Nanobody variants against the enamine deaminase RidA

Target, RidA from Actinomycetes: MRNPTPVTSPAIGPAAGPYSPAVRVGDLLFVSGQGPFRPDGSQAGPTFHDQAEAVFDNIAALAAEAGTSLAHAVRIGCYLSTLAHFAEWNEACQRRLSAPHPARTTVPVALPGFDIEVDAVLWIPPASEDAASEDAAR

Starting nanobody, numbered sequentially along the chain: QVQLQESGGGLVQAGGSLRLSCAASGNTISNYRMGWYRQAPGKEREFVAGIGLGGTNYADSVKGRFTISRDNAKNTVYLQMNSLKPEDTAVYYCAAIGGGPASAYWGQGTQVTVSS

In silico complex, binder last:
């Protein structure tokens, strides 16, 4: 019996309220919105590029704890301080994500002192699939 | 449900010191990324100091003058502010930086005013 299980990362720390940093249900990892914060408590920036990199690093840290990666993103929700960042957001997705590209929503919202927050759903591949791919490449 | 309450702000002359406290309740802060931020009138909120697993970090404008620390027994984070300058005048906010929307868990703020 597989109940939903919470997922955390040492880089992220535990939840500060009534949520989980991520939740695994079967082959899917649901990742709470991540802001541009670093493990030492500092905020990335001031550029949008630096903030987006920190956000994706946080999602990647949670993904790694569940045995997956950003390459397996299937859904991305993005919350921008302004749509003036939309082109930069597309560049960050192209840099950090893989084809096939995840289903995506991008909206402007009020954010307290930063420009981007991102939630995600990632597919968790079976461990034997990774081993088979490695063997095939030899 | 982390709840944060700042205290220790006030009026101080340039060159003086203040110690801010951020008392946490509703959860233990020992494993959280914690930060101090400030907002001066007409400016955006800016990072001041952070403490996380494995380290601390400071904005360049406060490095060498401010020290962040954590007392896990009291579930409290501190900001020791020395050699204060008028440009340090702001509302100071404590933040619990979790793995998501909890990065928006802020205290109500405490006013620091540095007179010349």
């Amino acid at each position: 019996m597989r109940n939903p299980t919470p997922v955390t990362s040492p880089a992220i720390g535990p939840a500060a309220g009534p949520y989980s940093p991520a939740v695994r249900v079967g082959d899917l990892l649901f990742v709470s919105g991540q802001g541009p914060f670093r493990p030492d408590g500092s905020q990335a920036g001031p550029t949008f590029h630096d903030q987006a990199e920190a956000v994706f690093d946080n999602i990647a840290a949670l993904a790694a704890e569940a045995g997956t990666s950003l390459a397996h993103a299937v859904r991305i929700g993005c919350y921008l301080s302004t749509l003036a960042h939309f082109a930069e957001w597309n560049e960050a997705c192209q840099r950090r994500l893989s084809a096939p590209h995840p289903a995506r929503t991008t909206v402007p919202v009020a954010l307290p002192g930063f420009d981007i927050e991102v939630d995600a759903v990632l597919w968790i591949p079976p461990a034997s699939e990774d081993a088979a791919s490695e063997d095939a490449a030899r | 449900q982390v709840q944060l309450q700042e205290s220790g702000g006030g009026l101080v002359q340039a060159g003086g010191s203040l110690r801010l406290s951020c008392a946490a309740s509703g959860n233990t802060i020992s494993n959280y990324r914690m930060g101090w931020y400030r907002q001066a009138p007409g400016k955006e909120r800016e990072f001041v100091a952070g403490i996380g697993l494995g380290g601390t970090n400071y904005a360049d404008s406060v490095k060498g003058r401010f020290t962040i620390s954590r007392d896990n027994a009291k579930n409290t984070v501190y900001l020791q502010m020395n050699s204060l300058k008028p440009e340090d005048t702001a509302v100071y906010y404590c933040a619990a930086i979790g793995g998501g929307p909890a990065s928006a868990y802020w205290g109500q703020g405490t006013q620091v005013t540095v007179s010349s």

All structures and binding outcomes here are computational predictions, and none was measured.

The first variant was I51M+G54L in CDR2. I51 had grazed target D40 and G41, and G54 had no stable contact. The pair was predicted to be beneficial and became the current lead. L54 lay against target P10, A11 and P39, while M51 took over from binder G52 a backbone hydrogen bond with target D40. Covering that nonpolar patch may have helped, though neither mutation was tested alone.

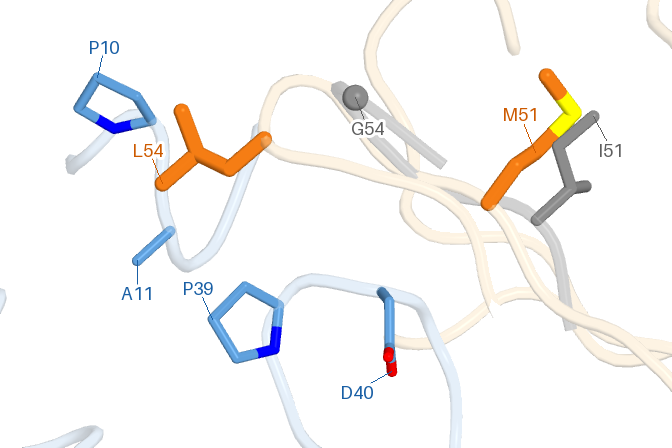
I51M+G54L near target P10, A11, P39 and D40, with old side chains gray, new ones orange and target residues blue. Each close-up shows one of several predicted models, with close polar atoms joined by dashes; the discussion ignores those that don't recur across predictions.

L54E+G98A replaced the leucine on target P10, A11 and P39 and a CDR3 glycine that brushed target A16 and Y19. The variant was far less likely to bind, by the model, and had no reliable placement. A carboxylate may suit the nonpolar patch poorly, or alanine may have restricted CDR3.

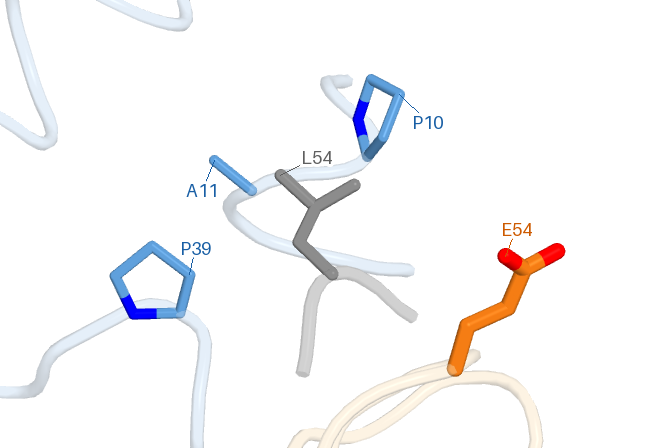
L54E overlaid on the lead's pose, near target P10, A11 and P39.

M51I+I97A reverted the residue bonded to target D40 and shortened a CDR3 side chain resting on target F37 and G41. A large destabilization was predicted, with no dependable binding mode. The starting design had accommodated I51, so suspicion fell on the loss of hydrophobic bulk against target F37.

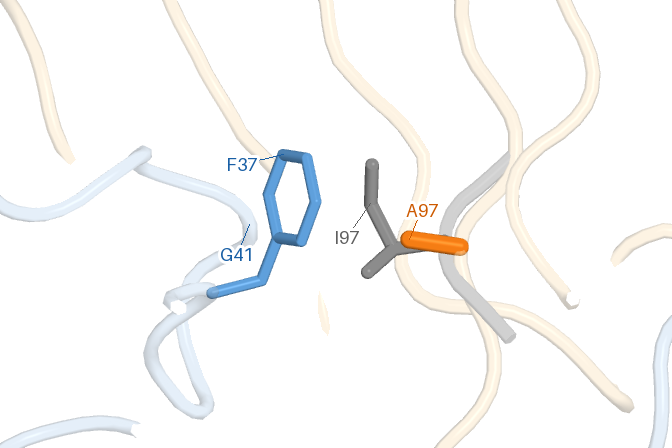
I97A overlaid on the lead's pose, near target F37 and G41.

In M34K+G100V, CDR1 M34 had been marginally in contact with target D40 and G41, and CDR3 G100 with target Y19, S32 and G33. This was predicted to be strongly deleterious, and the model could not settle on a complex. Position 34 usually faces a nanobody's core, where lysine is costly, and branched valine may also have strained CDR3.

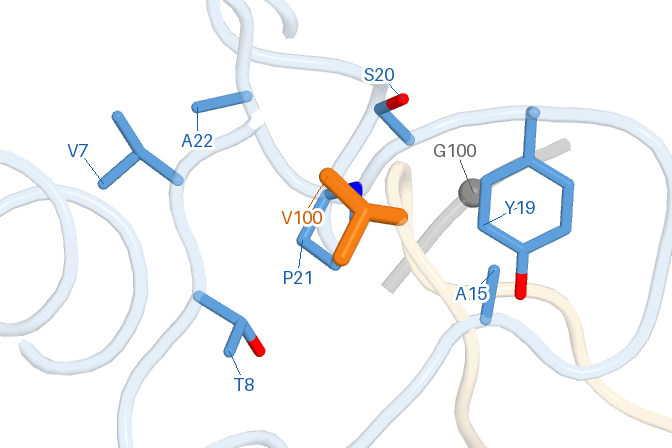
G100V overlaid on the lead's pose, near target A15, Y19 and S20.

R33L+L54I altered the leucine on the target's proline patch and CDR1 R33, which hydrogen-bonded to the backbone of target I12, F37 and R38 and leaned on I12 and P39. It was far inferior by the score and gave no trustworthy pose. Leucine cannot donate arginine's side-chain hydrogen bonds, a likelier cause than the conservative change at 54.

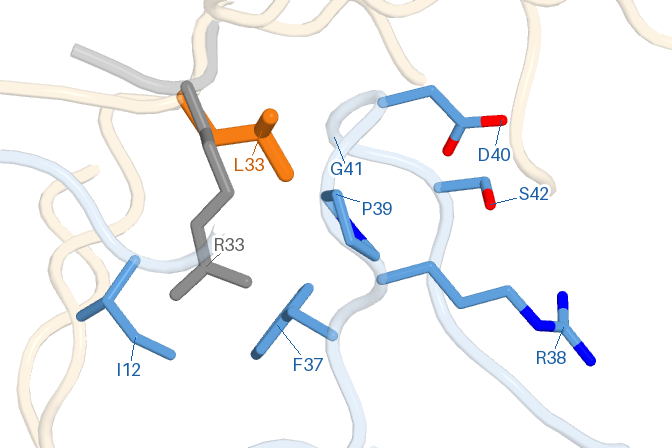
R33L overlaid on the lead's pose, near target I12, F37, R38 and P39.

L54T+P101L changed the same leucine and a CDR3 proline lying against target Y19. Binding was predicted to be much less likely, with the nanobody's position unresolved. Threonine offers less nonpolar surface, and removing proline may have loosened the loop.

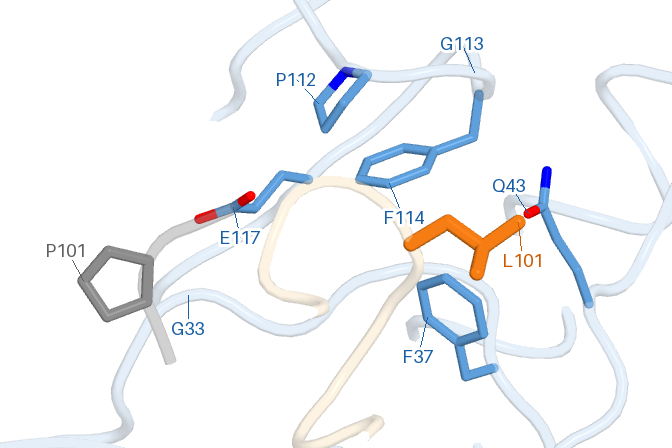
P101L overlaid on the lead's pose, near target F37, P112 and F114.

R33V+G100L replaced the arginine bonded to the target's backbone and the glycine skirting target Y19. The pair was predicted to destabilize the complex severely, and no credible arrangement emerged. Valine lacks arginine's reach and donors, while leucine may have crowded the CDR3 turn.

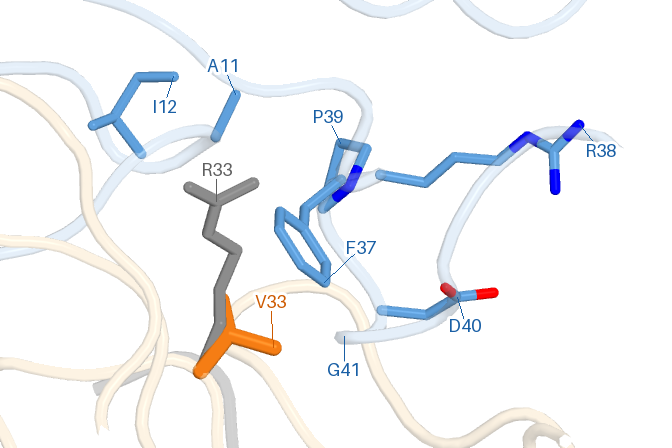
R33V overlaid on the lead's pose, near target I12, F37, R38 and P39.

Next came N27D+G99S+G100W. CDR1 N27 had brushed target A15, the G99 backbone had hydrogen-bonded to target Q34, and G100 had sat near target Y19. The variant was predicted to be highly deleterious and could not be placed with confidence. Losing adjacent glycines, one to tryptophan, plausibly distorted CDR3, although the new charge could have contributed.

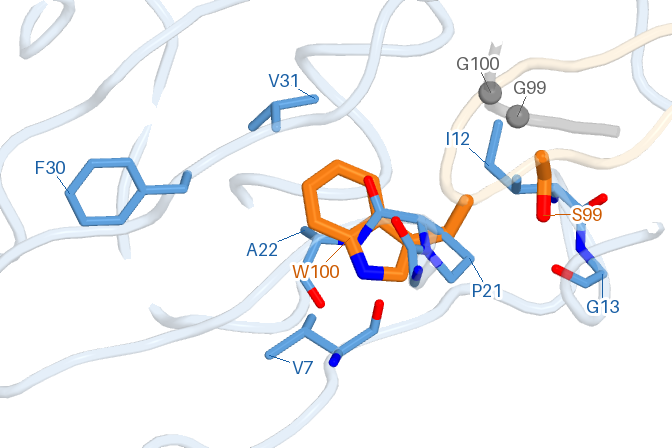
G99S+G100W overlaid on the lead's pose, near target I12, G13, S20 and P21.

In Y32S+G55S+G100N, CDR1 Y32 had covered target P14 and A16 and bonded to the A15 backbone, while G55 and G100 had only skimmed target D40 and Y19, respectively. The combination was predicted to stabilize the complex and became the current lead. The new side chains made only faint contact, and L54 left its patch. However, binder N27 reached target A16, and the G98 backbone formed hydrogen bonds with target A16 and Y19. Removing the tyrosine may have let these loops settle closer, but its effect was not isolated.

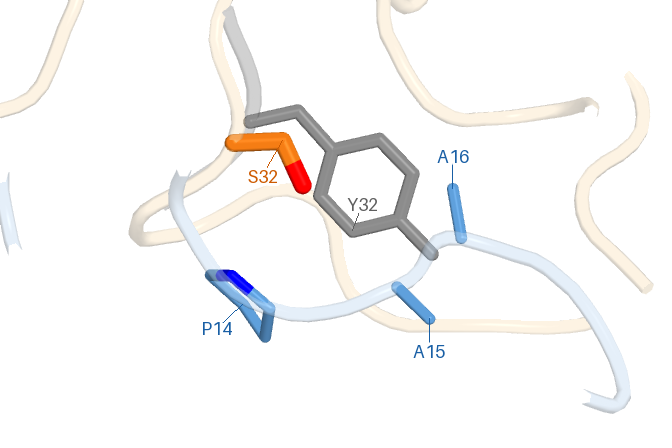
Y32S near target P14, A15 and A16.

S32V+P101S changed a serine just touching target P14 and the proline against target Y19. The result was far inferior by the score, and the current lead stayed. V32 grazed target P14, A15 and A16, and the S101 backbone bonded to target E117. Binder A102 lost its hold on target G33, Q34 and G35, suggesting that CDR3 had rearranged without its proline.

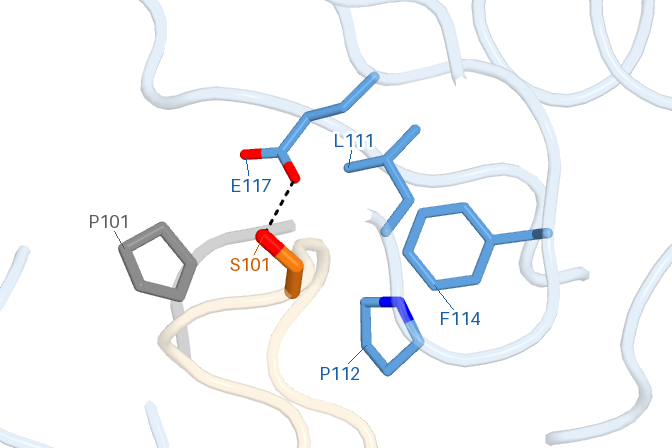
P101S, with the old binder overlaid on the new pose, near target L111, P112, F114 and E117.

R33I+S103D replaced the arginine, then bonded to the backbone of target I12 and F37, and a CDR3 serine resting on target F114. By the model it was much less likely to bind, and no convincing complex formed. Isoleucine cannot supply those bonds, and aspartate may have put charge beside an aromatic ring.

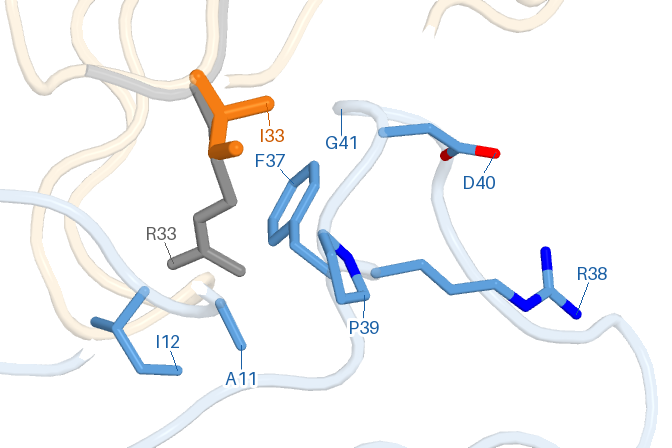
R33I overlaid on the lead's pose, near target I12, F37, R38 and P39.

S32V+N100G changed residues in light contact with target P14 and Y19, respectively. It was predicted to be beneficial and became the current lead. V32 sat against target P14, a suitable nonpolar partner, while G100 had no lasting contact. Binder Y37, R45 and I97 gained contacts with target Q43, P112 and G41, respectively, although P101 left target Y19 and A102 left target G33 and Q34. Since S32V appeared in both variants, either P101S had caused the earlier decline or valine needed the restored glycine.

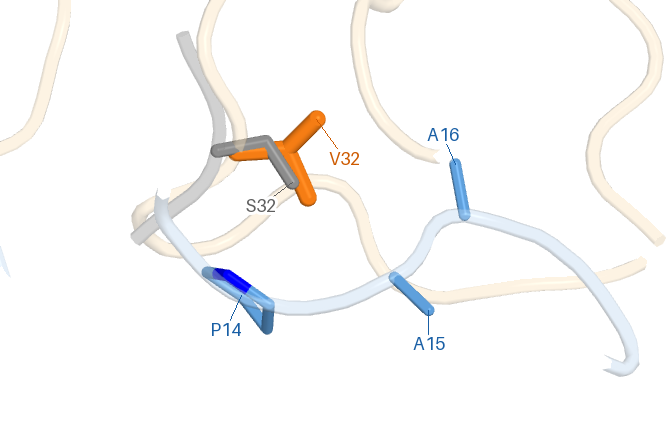
S32V near target P14, A15 and A16.

In V32I+G52F+L53S, V32 had rested on target P14, CDR2 G52 had grazed target P39 and D40, and L53 had covered target P10. A large destabilization was predicted. The pose shifted, with F52 against target A11, I12, G13 and P39, I32 on target A16, and S53 out of contact. Binder R33 lost its bond to target I12 and its contact with P39, so the phenylalanine may have displaced it.

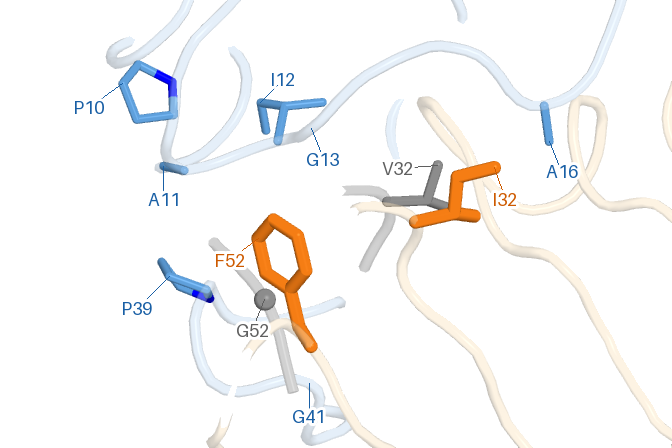
V32I+G52F near target A11, I12, G13, A16 and P39.

R33W+M34Q+A102N altered the backbone-binding arginine, the methionine near target D40 and G41, and a CDR3 alanine against target P112. The trio was predicted to be strongly deleterious, leaving the binding mode uncertain. Tryptophan probably could not reproduce arginine's hydrogen bonds, though either polar substitution might also have been costly.

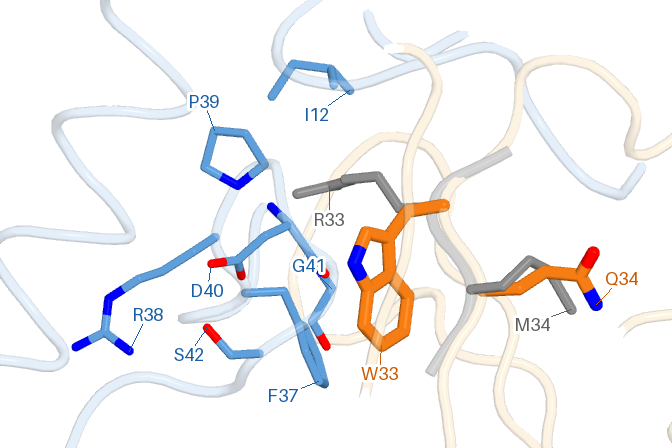
R33W+M34Q overlaid on the lead's pose, near target I12, F37, R38 and P39.

S103D+Y105F changed a CDR3 serine that bonded to the backbone of target G33 and G35 and touched F37, and a tyrosine lying on target A16 and G17. It was inferior by the score. D103 moved to target Y19, F105 touched target A16 and Y19, and binder G99 and A102 lost their links to target Y19 and P112. Aspartate lacks serine's hydroxyl donor, which may explain the change, but Y105F was not tested separately.

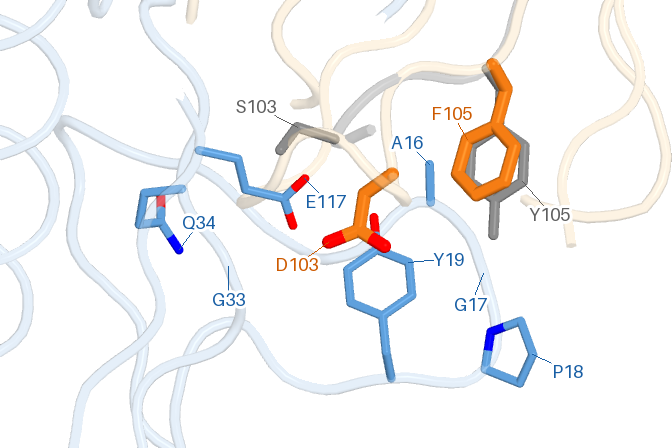
S103D+Y105F near target A16, G17, Y19 and G33.

The best design came from the S32V+N100G variant and carried Y32V+I51M+G54L+G55S relative to the start. It was far superior to the start by the score, with a confidently predicted interface.

Final nanobody: QVQLQESGGGLVQAGGSLRLSCAASGNTISNVRMGWYRQAPGKEREFVAGMGLLSTNYADSVKGRFTISRDNAKNTVYLQMNSLKPEDTAVYYCAAIGGGPASAYWGQGTQVTVSS

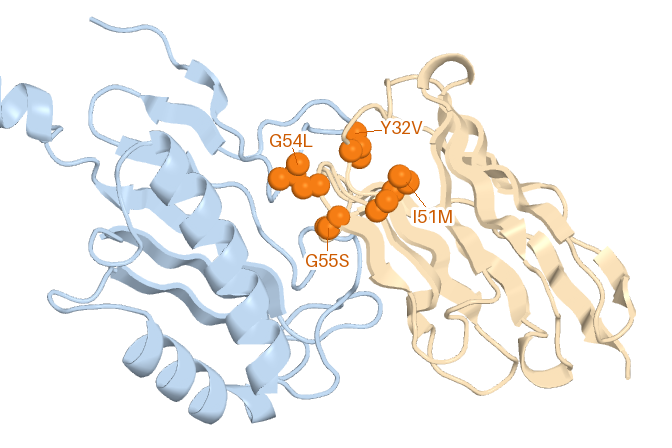
The final complex, with the target pale blue, the binder pale orange and side chains that differ from the start as orange spheres.

The predictions favored a binder that hydrogen-bonds to the backbone of RidA's loops and fits modest nonpolar side chains against its prolines and F37. Binder R33 appeared central, reaching the backbone of target I12, F37 and R38. Binder S103 offered a small hydroxyl to target G33 and G35, while V2, G98 and M51 paired their backbones with target A16 or D40. Framework Y37 and R45 added bonds to target G41, Q43 and P112. Nonpolar contact came from binder V32 on target P14, L53 on P10, I97 on F37, A102 on P112 and Y105 on A16 and G17.

The predictions also favored keeping binder M34, P101 and the CDR3 glycines, although asparagine was tolerated at 100. They argued against hydrophobic replacements for R33, bulky hydrophobic residues at 52 or 100, alanine at 97 and aspartate at 103. Every variant combined mutations, so these single-position preferences remained inferences.